The target is NapD, a bacterial chaperone for periplasmic nitrate reductase: MIIASGHIELNTEDDMNRVLEELKRRNVEVPFYSSGKILYVVEGESERQVKIVIEKLREIEGVREVFLSYYSLDGADKGEDFEI

The starting binder is a 122-residue nanobody: QVQLVESGGGSAQPGGSLRLSCAVSGSSLIYFYMGWFRQAPGKQRELVARIRVSLDKPNYADSVKGRFTISRDNGWNTVYLQSNSLKPEDSAVYYCNVKVIGFDSGRFYNYWGQGTQVTVSS

Computed backbone of the complex, before any changes:
Amino acid sequence: MIIASGHIELNTEDDMNRVLEELKRRNVEVPFYSSGKILYVVEGESERQVKIVIEKLREIEGVREVFLSYYSLDGADKGEDFEI
Amino acid sequence: QVQLVESGGGSAQPGGSLRLSCAVSGSSLIYFYMGWFRQAPGKQRELVARIRVSLDKPNYADSVKGRFTISRDNGWNTVYLQSNSLKPEDSAVYYCNVKVIGFDSGRFYNYWGQGTQVTVSS
Repeated sequence: MIIASGHIELNTEDDMNRVLEELKRRNVEVPFYSSGKILYVVEGESERQVKIVIEKLREIEGVREVFLSYYSLDGADKGEDFEI
Repeated sequence: QVQLVESGGGSAQPGGSLRLSCAVSGSSLIYFYMGWFRQAPGKQRELVARIRVSLDKPNYADSVKGRFTISRDNGWNTVYLQSNSLKPEDSAVYYCNVKVIGFDSGRFYNYWGQGTQVTVSS
């Protein structure tokens, strides 16, 4: 199980609800959002699957930028941070 | 900054129970996981149980499934580990752990308590 996290910057704050709905449809976890920024967490069975999901987040209407900040194996997590 | 204070450790007989508590305090942070790890002498630290906070979903190591129960209060100020049917192999220092996600970046940070000893006699 692979976990990756980062944030999304929106074109405008008005896009918030639409982008949140689309993230929900894609089963993307959103721990927090505010002020045109959305935190996201993506998990999957492989690194490839997770990276594809993240790359496709840019395709959502209203998304300006997608940043990846964390990447780890959830099943192997011993409480250590691993930064990208 | 987050501060974690464990309590409830001690000695138990095989088959006994202990309830561990972790008081969590700090500035406004976005919590991703709250839970417990343990480390016995000569062994690597291992996950015992944790809650995926945004989902309120517990997860357990196979070695404790059905015996241990993780829970929390409504405000996420305290996380508990009810440890039942204790075995000598459960003897370890138990550490409270909180993994937070930074709002600015979405990056994860870990915070640890000081640890509390659990000893199960044979």

Residues are numbered sequentially along each chain, without an antibody numbering scheme. The site spans the target's strands, which carry hydrophobic L39 and V41 alongside polar S5 and H7, and extends into nearby loops and helices. At the start, the binder's CDR1 rests on target P31, F32 and V41, CDR2 forms salt bridges with target E29, E43 and D77, and CDR3 combines aromatic packing with backbone hydrogen bonds.

All the structures and binding outcomes here are computed predictions, and none is a measurement. Each round changes the parent, meaning the best design so far, and only improvements are carried forward.

## Round 1: F32Q

What happens to binding if we go with F32Q in CDR1?

Prediction: Binding gets weaker. In the parent, binder F32 lies against target V41. With glutamine, the complex cannot be modelled with confidence, so the new contacts are unknown. A polar amide is probably a poor substitute for a ring on this hydrophobic surface.

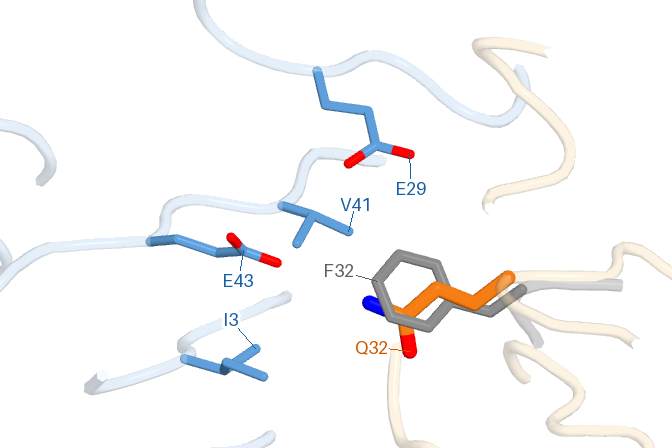
F32Q near target I3, E29, V41 and E43, with the old side chain gray, the new one orange and target residues blue. In every panel, a dashed line is a polar contact in that particular model; the description keeps to bonds found in a majority of the models.

## Round 2: F108W

Is F108W, in CDR3, an improvement or a regression over the parent?

Prediction: Neither; it performs on par. Tryptophan keeps the phenylalanine's packing against target S5 and Y70, reaches target I3 and hydrogen-bonds to S5. There seems to be room for a larger ring, but the extra contacts bring no clear benefit, and F108 stays.

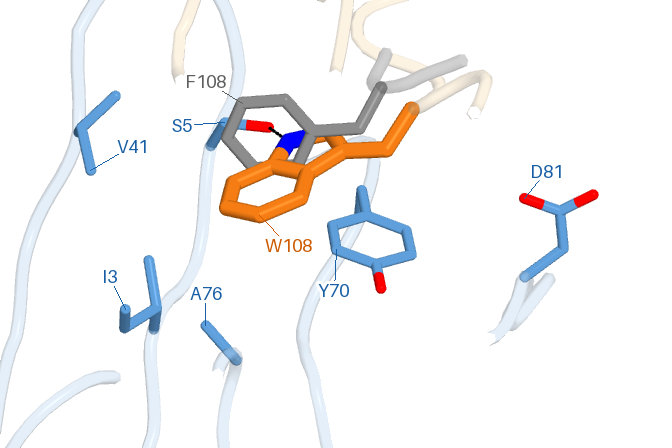
F108W with target I3, S5, V41, Y70, A76 and D81.

## Round 3: F32Y, G106V, N110F

Do F32Y in CDR1 and G106V and N110F in CDR3 affect binding?

Prediction: They seem to: binding weakens sharply. In the parent, binder F32 meets target V41, the G106 backbone bonds to target S5, and N110 hydrogen-bonds to target G79 and D81. The variant has no reliable placement on the target. All three side chains grow, so crowding is plausible, but no single change can be blamed.

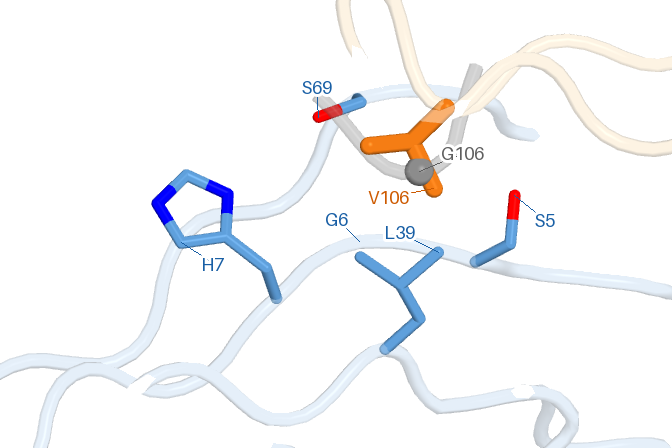
G106V with target S5, G6, H7, L39 and S69.

## Round 4: G102S

What happens to binding with G102S in CDR3?

Prediction: It improves, and S102 enters the parent. Glycine and serine both only graze target L39, so direct contacts do not explain the gain. Serine allows fewer backbone conformations than glycine and may help the loop hold its binding shape.

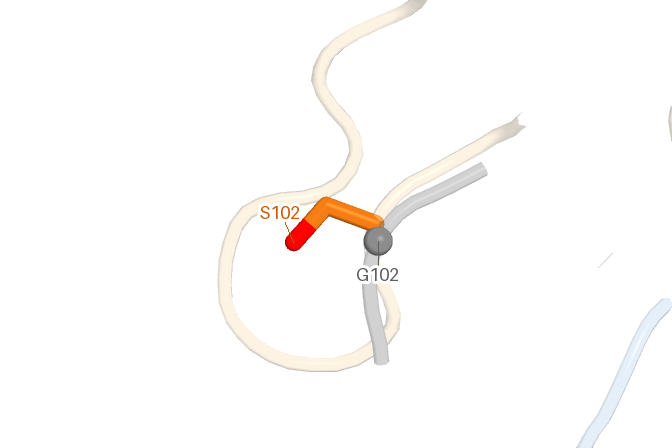
G102S, with no target residue close enough to be drawn.

## Round 5: G106A

In terms of binding, is G106A in CDR3 an improvement or a regression?

Prediction: An improvement, so A106 is carried forward with S102. Alanine keeps the backbone hydrogen bond to target S5 and adds packing against target S5 and G6, suggesting that its methyl group fills a small gap. Among other adjustments, the binder's F103 backbone gains a hydrogen bond to target H7. The gain comes despite lost hydrogen bonds to target S69 and G79 and a lost salt bridge to target E83.

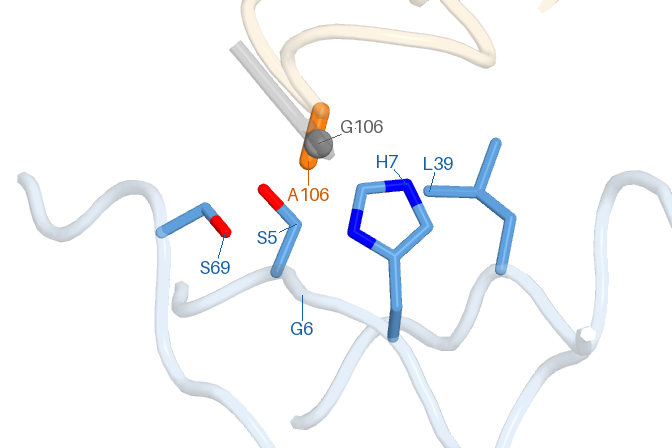
G106A with target S5, G6, H7, L39 and S69.

## Round 6: F32Q, I101F, R107K

Does combining F32Q in CDR1 with I101F and R107K in CDR3 affect binding?

Prediction: It seems to: binding becomes much weaker. The binder shifts on the target. Its Q32 only brushes target V41, F101 keeps target L39 but trades P31 for H7, and K107 gives up the arginine's packing against target Y70. F32Q is unfavorable alone in round 1 and probably contributes, though the shares cannot be separated.

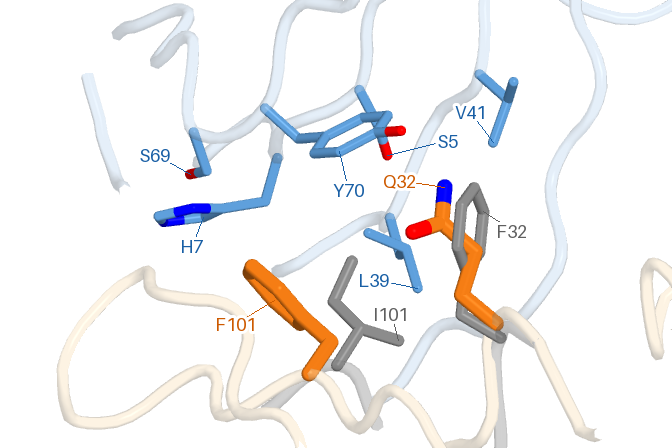
I101F and F32Q near target S5, H7, L39, V41, S69 and Y70, with the old binder laid onto the new pose.

## Round 7: S105T

What happens to binding if we choose S105T in CDR3?

Prediction: Nothing really; it is roughly unchanged, and the parent keeps serine. Both small hydroxyl side chains make only glancing contact with target H7 and S69. A salt bridge between binder K99 and target D77 disappears without evident cost.

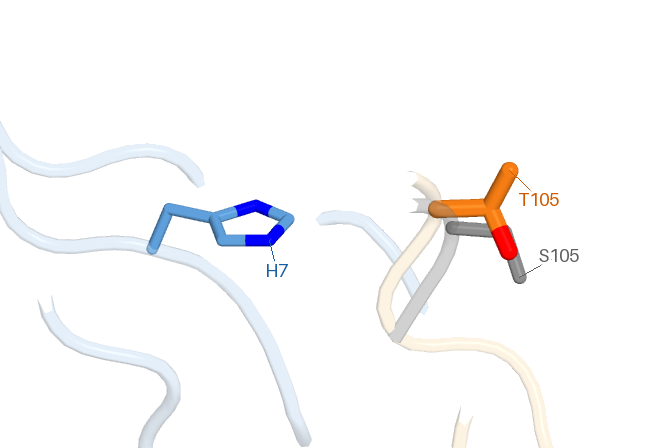
S105T beside target H7.

## Round 8: K99S

Is the CDR3 variant K99S better or worse than the parent?

Prediction: Neither; it is about level. Short, uncharged serine loses the salt bridge to target D77 and finds no lasting contact of its own. As in round 7, this bridge looks dispensable, perhaps because pairing charges barely repays the cost of taking them out of water.

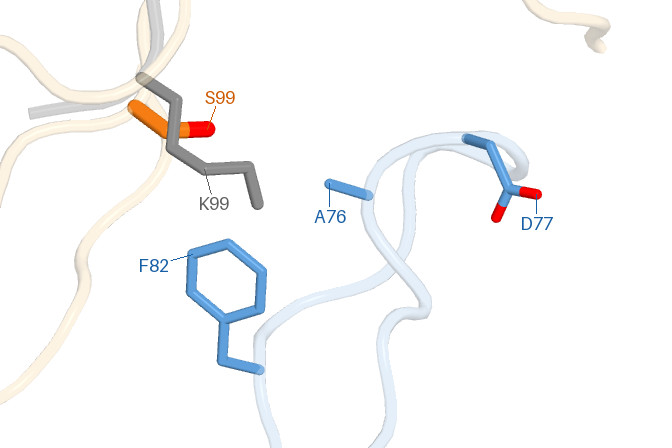
K99S with target A76, D77 and F82.

## Round 9: Y109M

Does Y109M in CDR3 affect how the nanobody binds?

Prediction: It does not appear to. Tyrosine leans on target I84, the last residue of the chain, while methionine makes no consistent contact. Chain ends are often mobile, which may be why this packing is worth little.

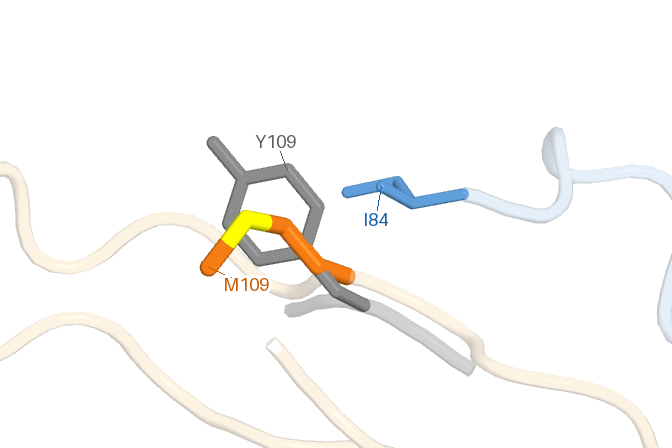
Y109M beside target I84.

## Round 10: F103T, D104Y, A106N

What happens to binding if CDR3 takes F103T, D104Y and A106N together?

Prediction: Binding gets much weaker. Binder F103 packs against target F32, S34, K37 and L39. Threonine keeps only F32 as a packing partner, and its backbone hydrogen bond moves from target H7 to K37. Binder Y104 has no stable contact, where aspartate just reaches target H7. Binder N106 adds hydrogen bonds to target H7 and S69, yet these do not rescue the combination. Lost aromatic packing is a likely contributor, though it is not isolated here.

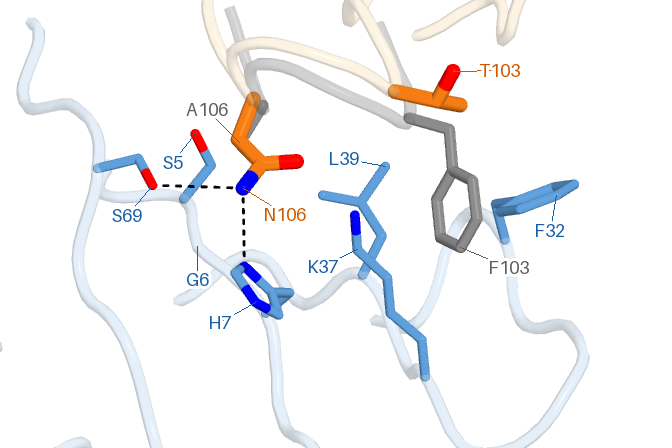
A106N and F103T with target S5, G6, H7, F32, K37, L39 and S69.

## Round 11: L29F, K99I, S102G

Is L29F in CDR1, with K99I and S102G in CDR3, an improvement or a regression?

Prediction: A regression. Binder position 29 has no regular target partner either way. I99 exchanges the salt bridge to target D77 for packing against target F82, and binder D104 gains a bridge to target K37. Position 102 still skims target L39, but restoring glycine undoes the gain of round 4, making it a reasonable suspect.

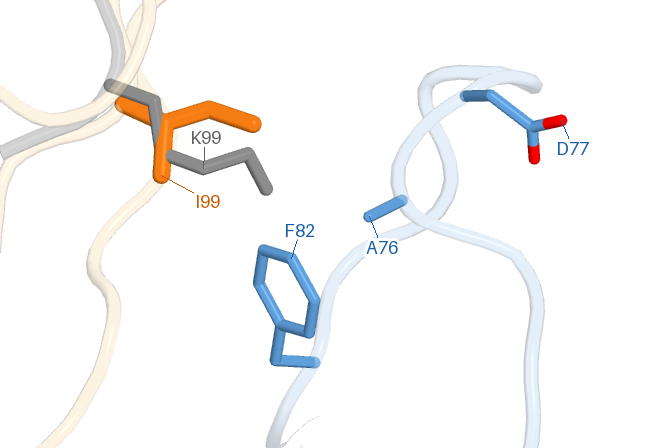
K99I with target A76, D77 and F82.

## Round 12: I30P, S54A, F103V

Do I30P in CDR1, S54A in CDR2 and F103V in CDR3 affect binding?

Prediction: They seem to: binding weakens. Each change removes something. Proline keeps target P31 but loses target F32, alanine lacks the hydroxyl that bonds to target E29, and valine no longer reaches target S34, K37 or L39. Any of these losses could contribute.

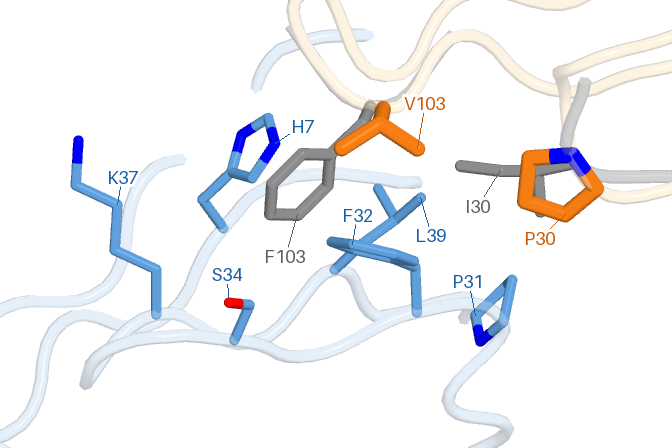
F103V and I30P with target H7, P31, F32, S34, K37 and L39.

## Round 13: F103P

What happens to binding if we go with F103P alone?

Prediction: Binding gets weaker. This CDR3 position retains its backbone hydrogen bond to target H7 and its contact with target F32, but loses target S34, K37 and L39. Contacts with target D77 and D81 also lapse elsewhere. Together with the threonine and valine variants, this suggests that the patch needs a side chain large enough to span it.

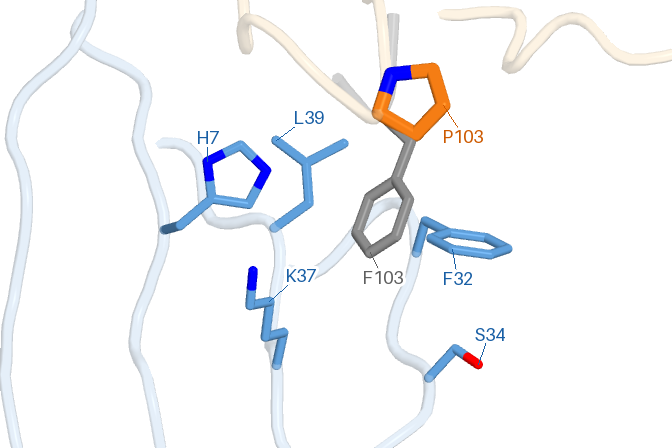
F103P with target H7, F32, S34, K37 and L39.

## Round 14: Y109D

Is Y109D in CDR3 a step forward or back from the parent?

Prediction: Neither; it performs on par. Like methionine, aspartate gives up the packing against target I84 without replacing it. When hydrophobic and charged substitutes both leave the result level, the position probably contributes little.

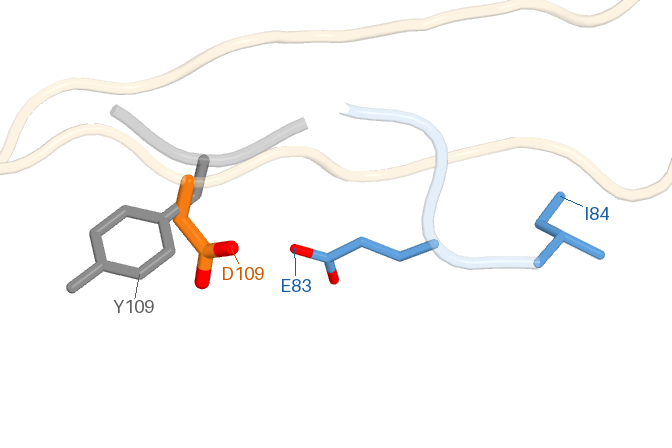
Y109D with target E83 and I84.

## Round 15: I101L, D104T, N110F

Do the CDR3 changes I101L, D104T and N110F affect binding?

Prediction: They seem to: binding weakens. Leucine meets target P31 and L39 as isoleucine does, and position 104 remains at the fringe of target H7. Binder F110 loses the asparagine's hydrogen bond to target D81 and sets a nonpolar ring against acidic target D77 and D81. That mismatch may matter, as may the different branching of leucine.

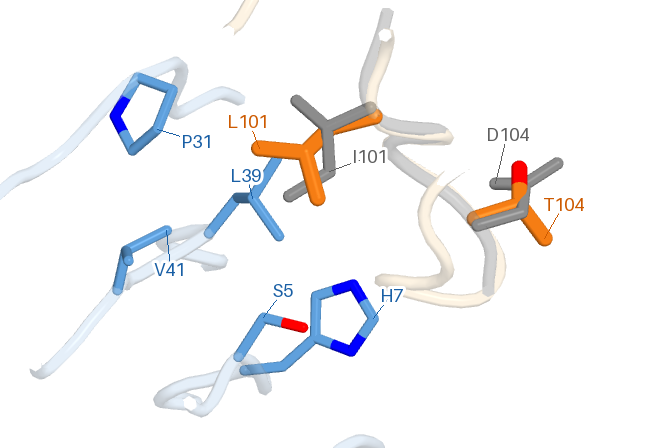
I101L and D104T with target S5, H7, P31, L39 and V41.

## Round 16: R50K, R52G, S105T

What happens to binding with R50K and R52G in CDR2, plus S105T in CDR3?

Prediction: It improves, and all three changes are carried forward. In the outgoing parent, R50 has no persistent target contact, while R52 forms salt bridges with target E29 and E43. Glycine gives up both bridges, but K50 now pairs with E43. Binder Y33 also gains a hydrogen bond to E43 and packing against target I3, and binder F32 reaches target P31.

Removing a bulky arginine may let CDR1 settle closer. Since S105T alone is neutral, the CDR2 pair is the likelier source of the gain, though neither member is tested separately.

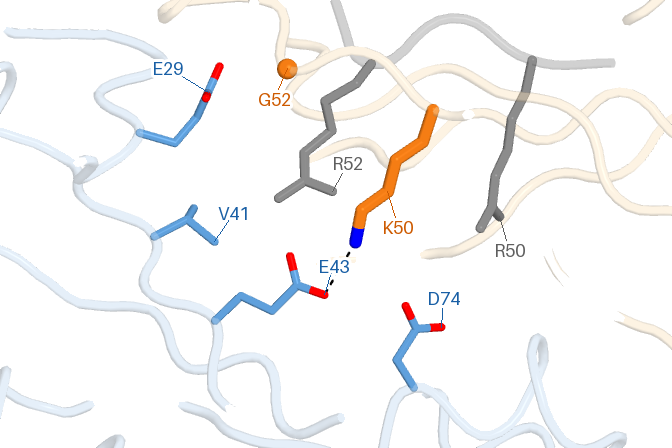
R52G and R50K with target E29, V41, E43 and D74.

## Round 17: F32L, K50D, F108Y

Is the variant with F32L, K50D and F108Y, one change in each CDR, an improvement or a regression?

Prediction: A large regression. The binder adopts a different pose. Its L32 keeps target P31 but loses I3 and V41. D50 loses the salt bridge to target E43 and lies against target F32, while Y108 leaves the patch around target Y70 for target E29, P31 and V41. Repulsion between binder D50 and target E43 could drive the move, but the three effects are entangled.

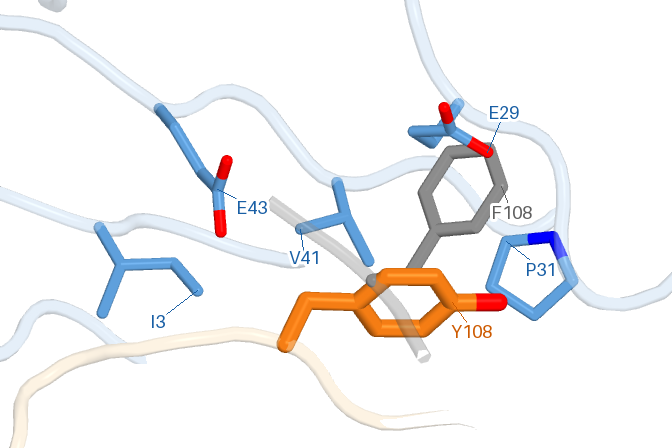
F108Y near target I3, E29, P31, V41 and E43, with the old binder laid onto the new pose.

## Round 18: I101Y

Does I101Y in CDR3 affect how the nanobody binds?

Prediction: It seems to: binding weakens. Tyrosine keeps target L39 and adds hydrogen bonds to target H7 and S69, but leaves target P31. The binder shifts, and its I30 and F32 lose P31 too. The pose also shifts in round 6, which includes I101F, so a ring here may be too bulky to leave CDR1 in place.

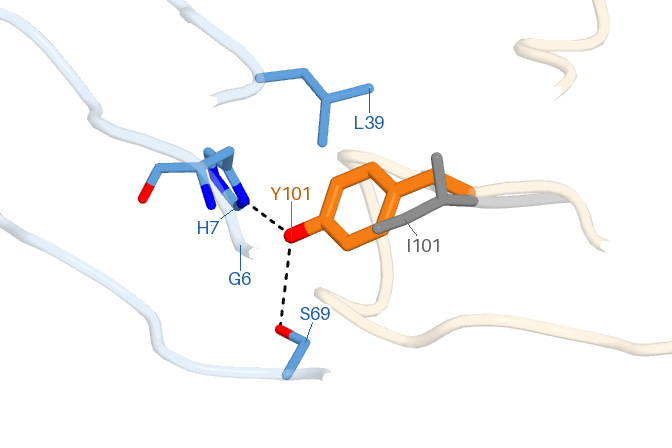
I101Y near target G6, H7, L39 and S69, with the old binder laid onto the new pose.

## Round 19: S102G

What happens to binding if we go with S102G alone in CDR3?

Prediction: Binding gets much weaker, so serine stays. Either residue makes only faint contact with target L39. With glycine, however, neighboring binder F103 loses its packing and backbone hydrogen bond with target H7, and binder S54 loses packing against target E29. This supports the inference that serine acts indirectly, by shaping the loop.

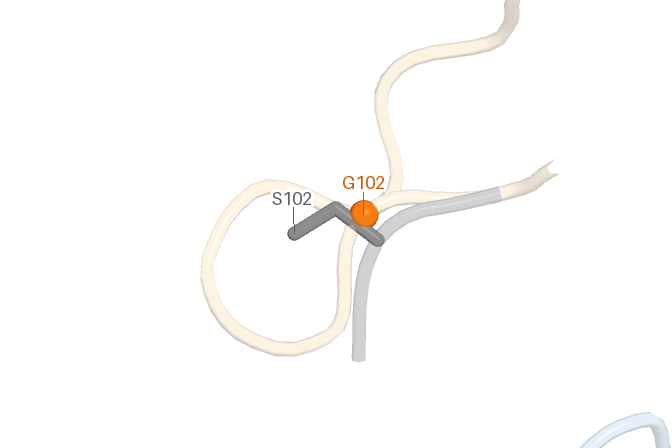
S102G, with no target residue close enough to be drawn.

## What NapD wants from a binder

The best design overall comes from round 16. It carries R50K, R52G, G102S, S105T and G106A, and is predicted to bind far better than the start, with a confidently modelled interface.

Its sequence is: QVQLVESGGGSAQPGGSLRLSCAVSGSSLIYFYMGWFRQAPGKQRELVAKIGVSLDKPNYADSVKGRFTISRDNGWNTVYLQSNSLKPEDSAVYYCNVKVISFDTARFYNYWGQGTQVTVSS

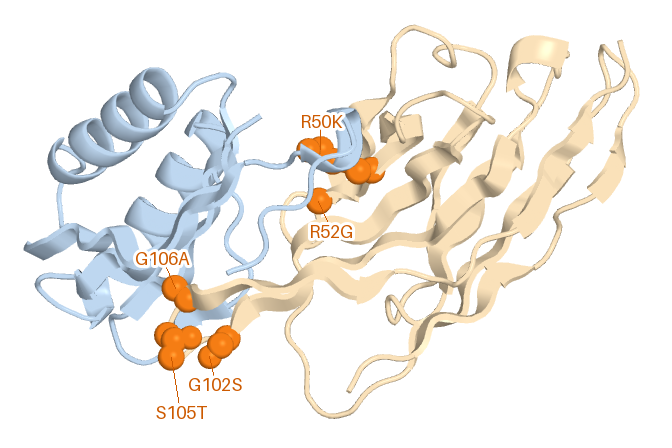
The final complex, with the target pale blue, the binder pale orange and side chains that differ from the start as orange spheres.

The predictions favor well-fitted hydrophobic side chains across the target's strands and adjoining loop. Binder F32 covers target I3, P31 and V41, aliphatic I101 meets target P31 and L39, and F103 spans target H7, F32, S34, K37 and L39. Binder F108 lies against target I3, S5 and Y70 through S72, and tryptophan is tolerated there. Within CDR3, serine at 102 and alanine at 106 each do better than glycine.

At the target's acidic residues, the favored design supplies positive charge and hydrogen bonds. Binder K50 and Y33 engage target E43, with glycine at 52, while binder V53, S54 and L55 hydrogen-bond to target E29. Binder positions 99, 105 and 109 accept the single changes tried.

The predictions argue against glutamine at binder position 32, a smaller side chain at 103, an aromatic ring at 101 and glycine at 102. On the weaker evidence of combined changes, they also discourage an acid at 50, side chains larger than alanine at 106 and phenylalanine at 110.